Designing a minibinder against a muconolactone isomerase domain-containing protein

A surface that mixes acids, bases and hydrophobic side chains poses a problem for a binder, which must cover the greasy parts without burying a charge unpartnered. The site on this target, a muconolactone isomerase domain-containing protein, was such a surface, with glutamates and arginines lying among alanine, proline and leucine.

Target sequence: MQYIVITRRRSEKFSDSEYTPERLAAETAAVRKLYGEGIVRHIWHRGDVGGACLLLEVESEDGVKSALDRLPLFGLGMQEAVSIVPLAPYRGFATE

Starting binder, 65 residues: MSELVERVMRELGVSEEVVKNFSEDEFRAAMREIEARLREEGASAEDWADFYIYMGYLKKKYLRR

This is the structural model for those sequences.
């Protein structure tokens, strides 16, 4: 089952200096691991504020939470999910 | 978990039992101390990821919102 997750940086609690090269590299490594496992299908940086849009392949909203808990910035409370949207296939494609 | 992360945390006395009793400020201070040590030891990106995932787990478990 697929989910869109919209995240944001918690810039009101964490200054830009707390998003250190080590923390960001750890985040990248964790995302790459989830991508290789097929859990993260796509990820984009948001163009409006600091954050990401993720397409996740998981079984449930609990699966979304479990995946986000494997991301360093989420574990540290430096990013948070602002929207979790379960997806269904576009019905217009099913006739073929 | 990374053997390096486990060793550094043990040497600095930051066990799960200790973190259980941390304030938010003590948690942040421990984070900085461990980060400084891991940087000194030349930790890999995988070591850093293991550390942050584990500390995030401990924070969620013991330092409730």

The starting binder engaged the target through two helices. On helix 3, R28, E35 and R39 formed salt bridges with target E18, R23 and E22 respectively, while M31 rested on target L76. On helix 4, W48 lay against target E22, A49 against A26, Y52 against R23, A26, P72 and L76, and I53 against R70 and P72. Binder K59 hydrogen-bonded to the backbone of target L76, and binder K60 paired with target D69.

All structures and effects here came from computed predictions, and none was measured. Each variant carried one swap and was compared with the current lead, the best design up to that point.

1. E35D was flagged as lowering predicted affinity. The binder's glutamate on helix 3 had formed a salt bridge with target R23, and with aspartate the complex could not be modelled confidently. Aspartate keeps the charge but is one methylene shorter, which suggested that reach mattered here. The starting design remained the lead.

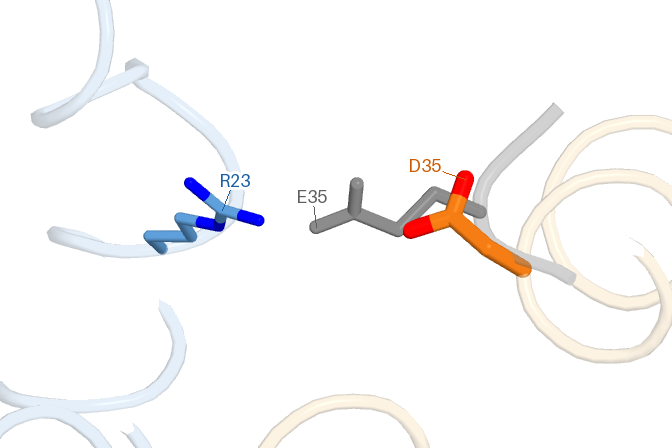
The E35D swap beside target R23, with the old side chain in gray, the new one in orange and target residues in blue. Each close-up shows one of several predicted models, with close polar atoms joined by dashes; some don't hold up in repeat predictions, and the text doesn't count them.

2. Grafting E35L onto the current lead greatly loosened its predicted grip on the target. Leucine suits a helix but offers no charge or hydrogen bond to target R23, and no reliable binding arrangement emerged. Leaving that arginine without its acidic partner probably cost more than shortening the acid had.

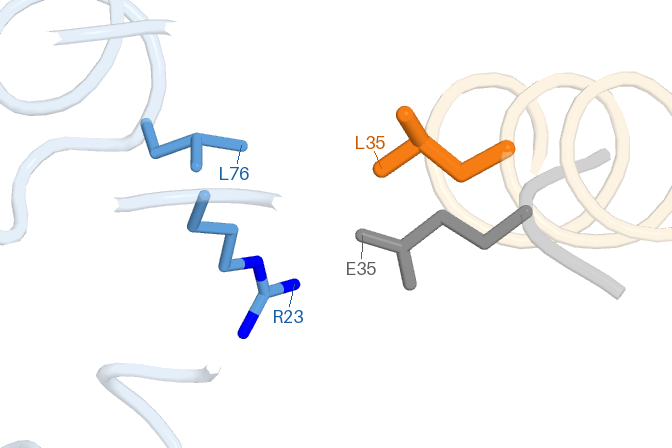
The E35L swap with target R23 and L76.

3. Judged against the current lead, the G56Q variant's modelled hold was far looser. Binder G56, on helix 4, had only grazed target G75 and L76, and the glutamine variant could not be placed with confidence. Glycine has no side chain, so its likely role was to leave room for the target to approach. A residue with little contact need not have space to grow.

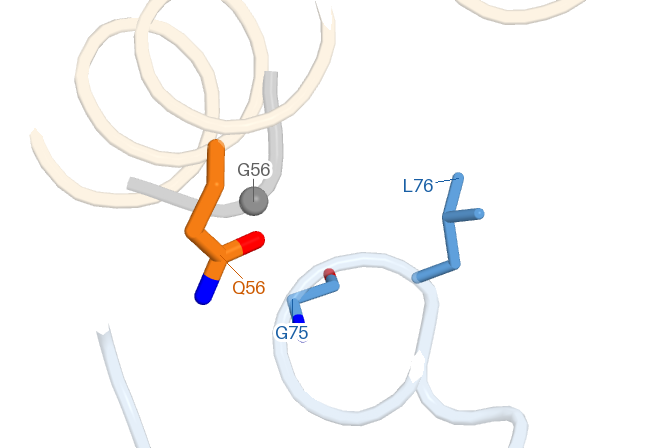
The G56Q swap with target G75 and L76.

4. The R64L variant was set against the current lead, and its predicted binding was about the same. Neither arginine nor leucine kept a stable target contact from this loop near the binder's C terminus, which fitted the indifference to losing a charge. The swap was not carried forward.

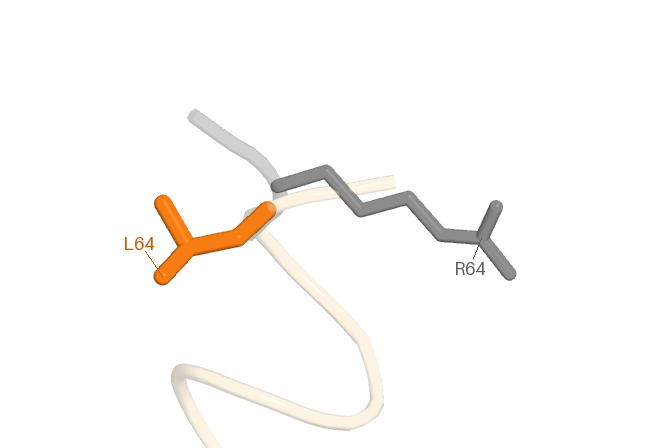
The R64L swap, with no target residue near enough to draw.

5. Against the current lead, M31Y was predicted to make a poorer binder. The methionine on helix 3 had rested on target L76, whereas the tyrosine variant had no dependable placement. Methionine can bend to fit a gap, and a rigid, wider ring with a polar tip may have fitted badly. M31 stayed.

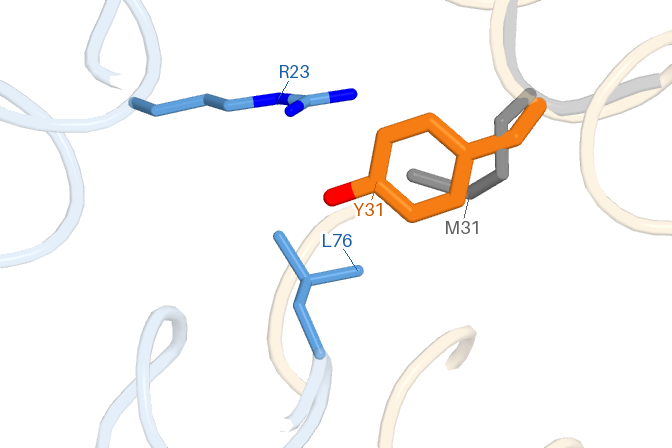
The M31Y variant laid onto the earlier design's pose, with target R23 and L76.

6. Versus the current lead, I53V was predicted to bind about equally well. Valine, one carbon smaller, still lay against target R70 and P72 from helix 4, although binder M31 lost its contact with target L76. Isoleucine's extra carbon apparently contributed little, and the lead was unchanged.

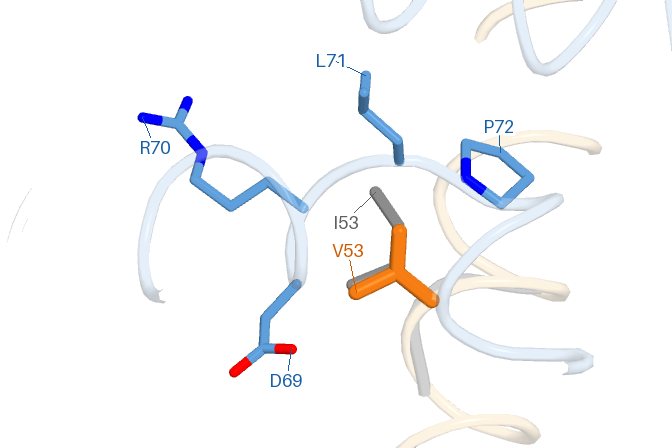
The I53V swap with target D69, R70, L71 and P72.

7. E35Y registered a large drop in predicted affinity. The glutamate that paired with target R23 was gone, and the binder's position became uncertain. An aromatic ring can stack against arginine, but that possibility did not seem to compensate for the salt bridge here.

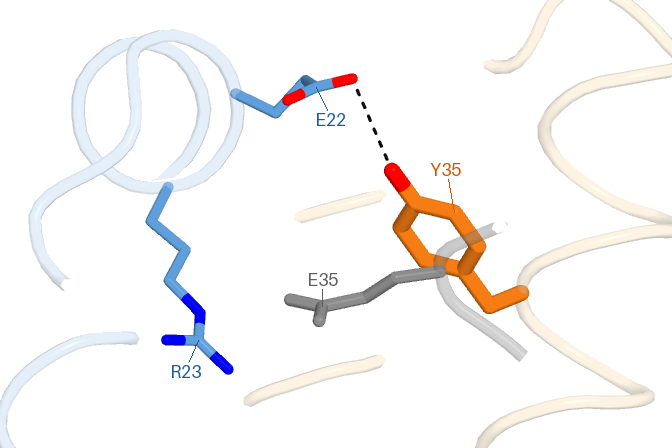
The E35Y swap with target E22 and R23.

8. Putting E35W into the current lead sharply weakened its computed grip. Tryptophan brought a larger ring system but no negative charge for target R23, and it yielded no trustworthy complex. Bulk may have added to the trouble, though the smaller leucine had also fared very badly, pointing to the missing carboxylate as the shared cause.

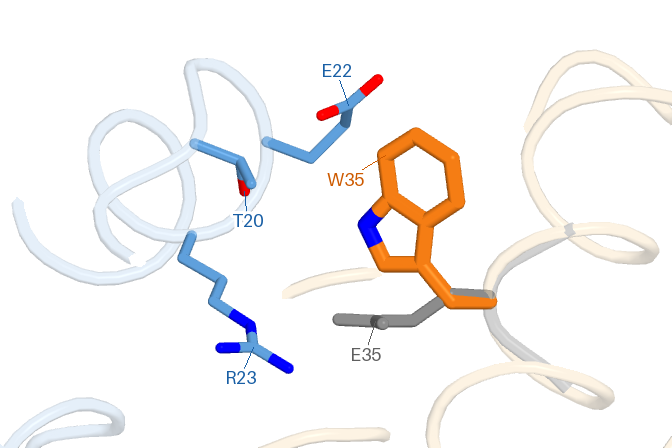
The E35W variant laid onto the earlier design's pose, with target T20, E22 and R23.

9. Compared with the current lead, the K20R variant's predicted hold was neither appreciably firmer nor looser. This position lay on binder helix 2, where neither residue consistently reached the target. Exchanging one positive side chain for another there apparently mattered little, and K20 was retained.

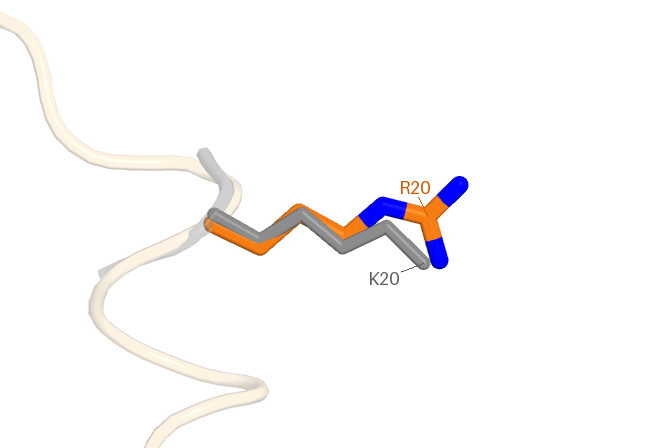
The K20R swap, with no target residue close enough to show.

10. When the E3M variant was set against the current lead, its computed binding was essentially indistinguishable. The swap replaced an acid with a hydrophobic side chain on binder helix 1, but neither made a lasting target contact. It was not kept.

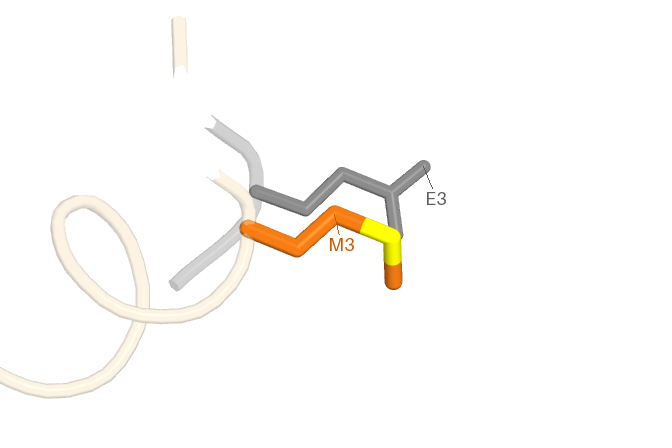
The E3M swap, with no target residue within drawing range.

11. Against the current lead, E35K was predicted to leave a much poorer binder. Lysine put a positive charge where glutamate had paired with target R23, and the resulting complex was too uncertain to interpret. Repulsion was a plausible contributor. Every replacement that removed the negative charge had now done far worse, while aspartate had carried a smaller penalty. The starting design still led.

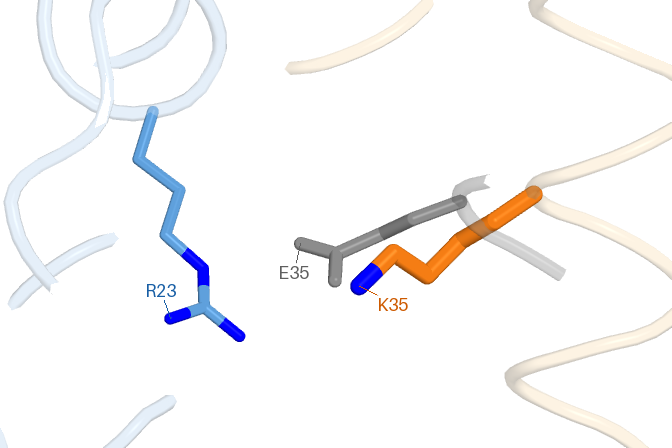
The E35K swap with target R23.

12. Versus the current lead, I53N was predicted to bind far better. Isoleucine had pressed against target R70 and P72 from helix 4, whereas asparagine only brushed R70. Elsewhere, binder R28 gained contact with target F14, binder K59 traded its backbone hydrogen bond to target L76 for packing against that residue, and binder A49 left target A26. These contacts did not readily explain so large a gain. Since the smaller valine had changed little, asparagine's polarity or its lack of a beta branch may have let the binder settle differently. This variant became the lead.

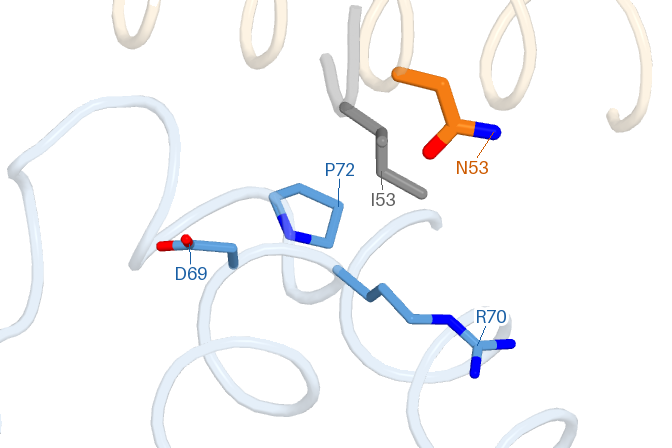
The I53N swap with target D69, R70 and P72.

13. R28E was flagged as raising predicted affinity. Arginine on helix 3 had hydrogen-bonded to the backbone of target K13, leaned on F14 and paired with E18. Glutamate instead formed a salt bridge with target R23 and lay against E18, despite their like charges. Binder R32 gained a hydrogen bond to the backbone of target S17 but came near the similarly charged target R23. Binder K59 recovered its bond to target L76, while binder Y52 lost contact with that leucine. The new pairings presumably outweighed the losses and repulsions, and R28E joined I53N in the lead.

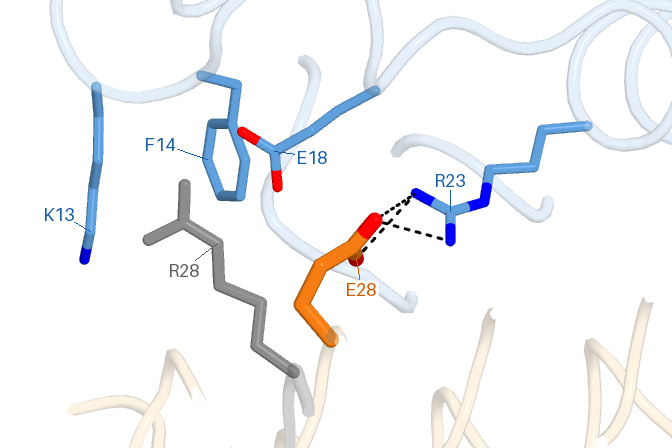
The R28E swap with target K13, F14, E18 and R23.

14. Grafting Y52W onto the current lead loosened its predicted grip severely. Tyrosine on helix 4 had touched target E22, R23, A26 and P72. Tryptophan kept these and added L76, but the binder shifted. Binder A45, A49 and N53 came to rest on target A25, A26 and R70 respectively, while binder E24 lost a salt bridge with target K13 and binder E28 parted from target E18. The larger ring may have levered the helices out of a better fit, showing that added contacts need not mean improvement. Y52 was retained.

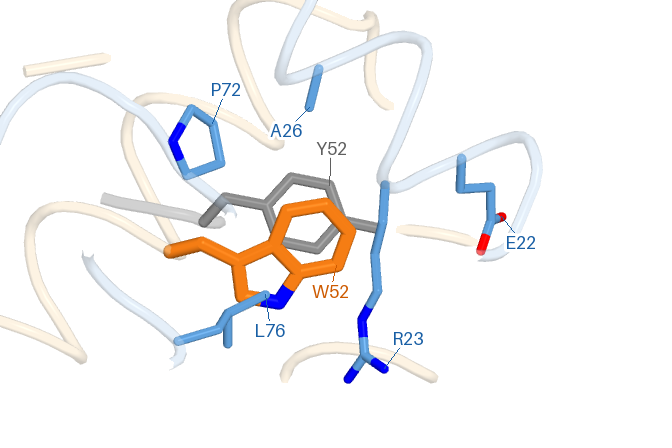
The Y52W swap with target E22, R23, A26, P72 and L76.

15. Judged against the current lead, the R39W variant's modelled hold was much looser. Arginine on helix 3 had paired with target E22, whereas tryptophan found no stable partner. Binder Y52 regained target L76 but lost E22, binder E28 stopped packing against target E18, and binder R64 lost a hydrogen bond to the backbone of target F74. Removing the salt bridge was the likeliest cause, and R39 stayed.

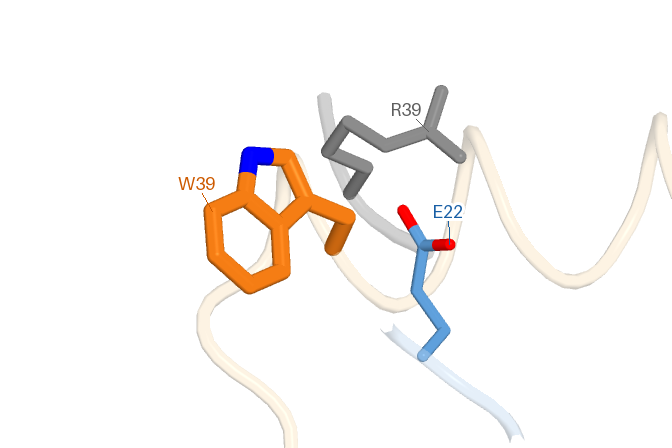
The R39W swap with target E22.

16. The E28W variant was set against the current lead, and its predicted binding was superior. Glutamate had paired with target R23 while crowding the like-charged E18. Tryptophan instead lay against target F14, L76 and M78. Binder F27 also reached target L76, binder R32 formed a salt bridge with target E18, and binder K60 packed against target D69. Binder R32 and K59 lost their backbone hydrogen bonds to target S17 and L76, and binder R64 left target G77. Covering a hydrophobic patch while relieving repulsion plausibly explained the gain, and the swap was kept.

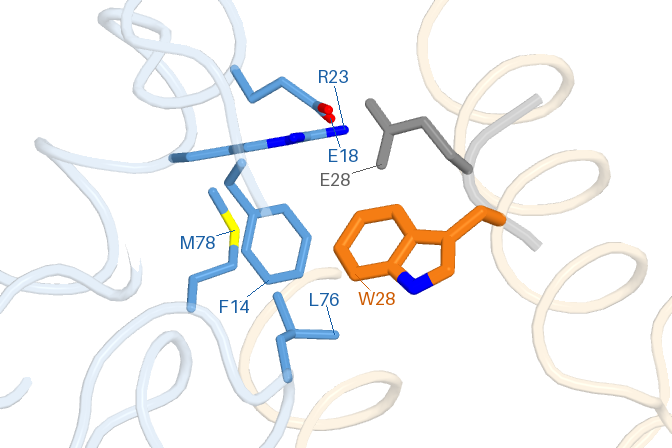
The E28W swap with target F14, E18, R23, L76 and M78.

The best design overall carried I53N and R28W, the latter reached by way of glutamate. It was predicted to bind far better than the start, and its interface was modelled with confidence.

Final sequence: MSELVERVMRELGVSEEVVKNFSEDEFWAAMREIEARLREEGASAEDWADFYNYMGYLKKKYLRR

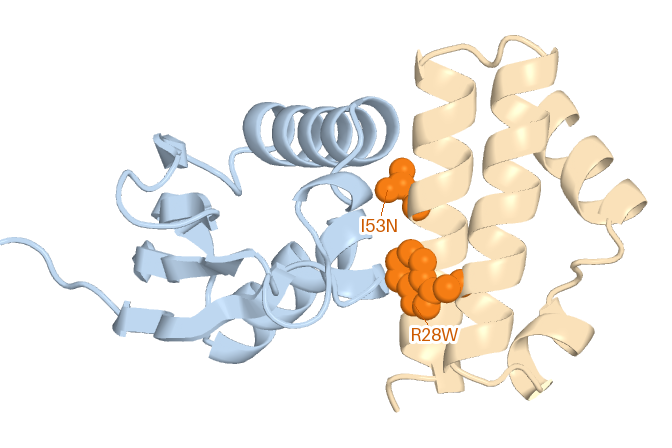
The whole final complex, with the target in pale blue, the binder in pale orange and the side chains that differ from the start as orange spheres.

For this target, the predictions favored hydrophobic cover supported by matched charges. Binder position 28 did best with tryptophan over target F14, L76 and M78, with binder F27 and M31 also covering L76. Position 35 called for glutamate opposite target R23, apparently for both charge and length, and position 39 favored arginine opposite target E22. Binder E24, R32 and K60 paired with target K13, E18 and D69, and binder W48 rested on target E22, though no swap tested these. On binder helix 4, the preferred residues were tyrosine at 52, small polar asparagine at 53 and glycine at 56.

Swaps at binder positions 3, 20 and 64 made little predicted difference, although R64 was tested before it came to bond with the backbone of target F74 and G75. The changes to avoid, according to the predictions, were shortening or removing the acid at 35, trading the base at 39 for a large aromatic, and adding bulk at 31, 52 or 56.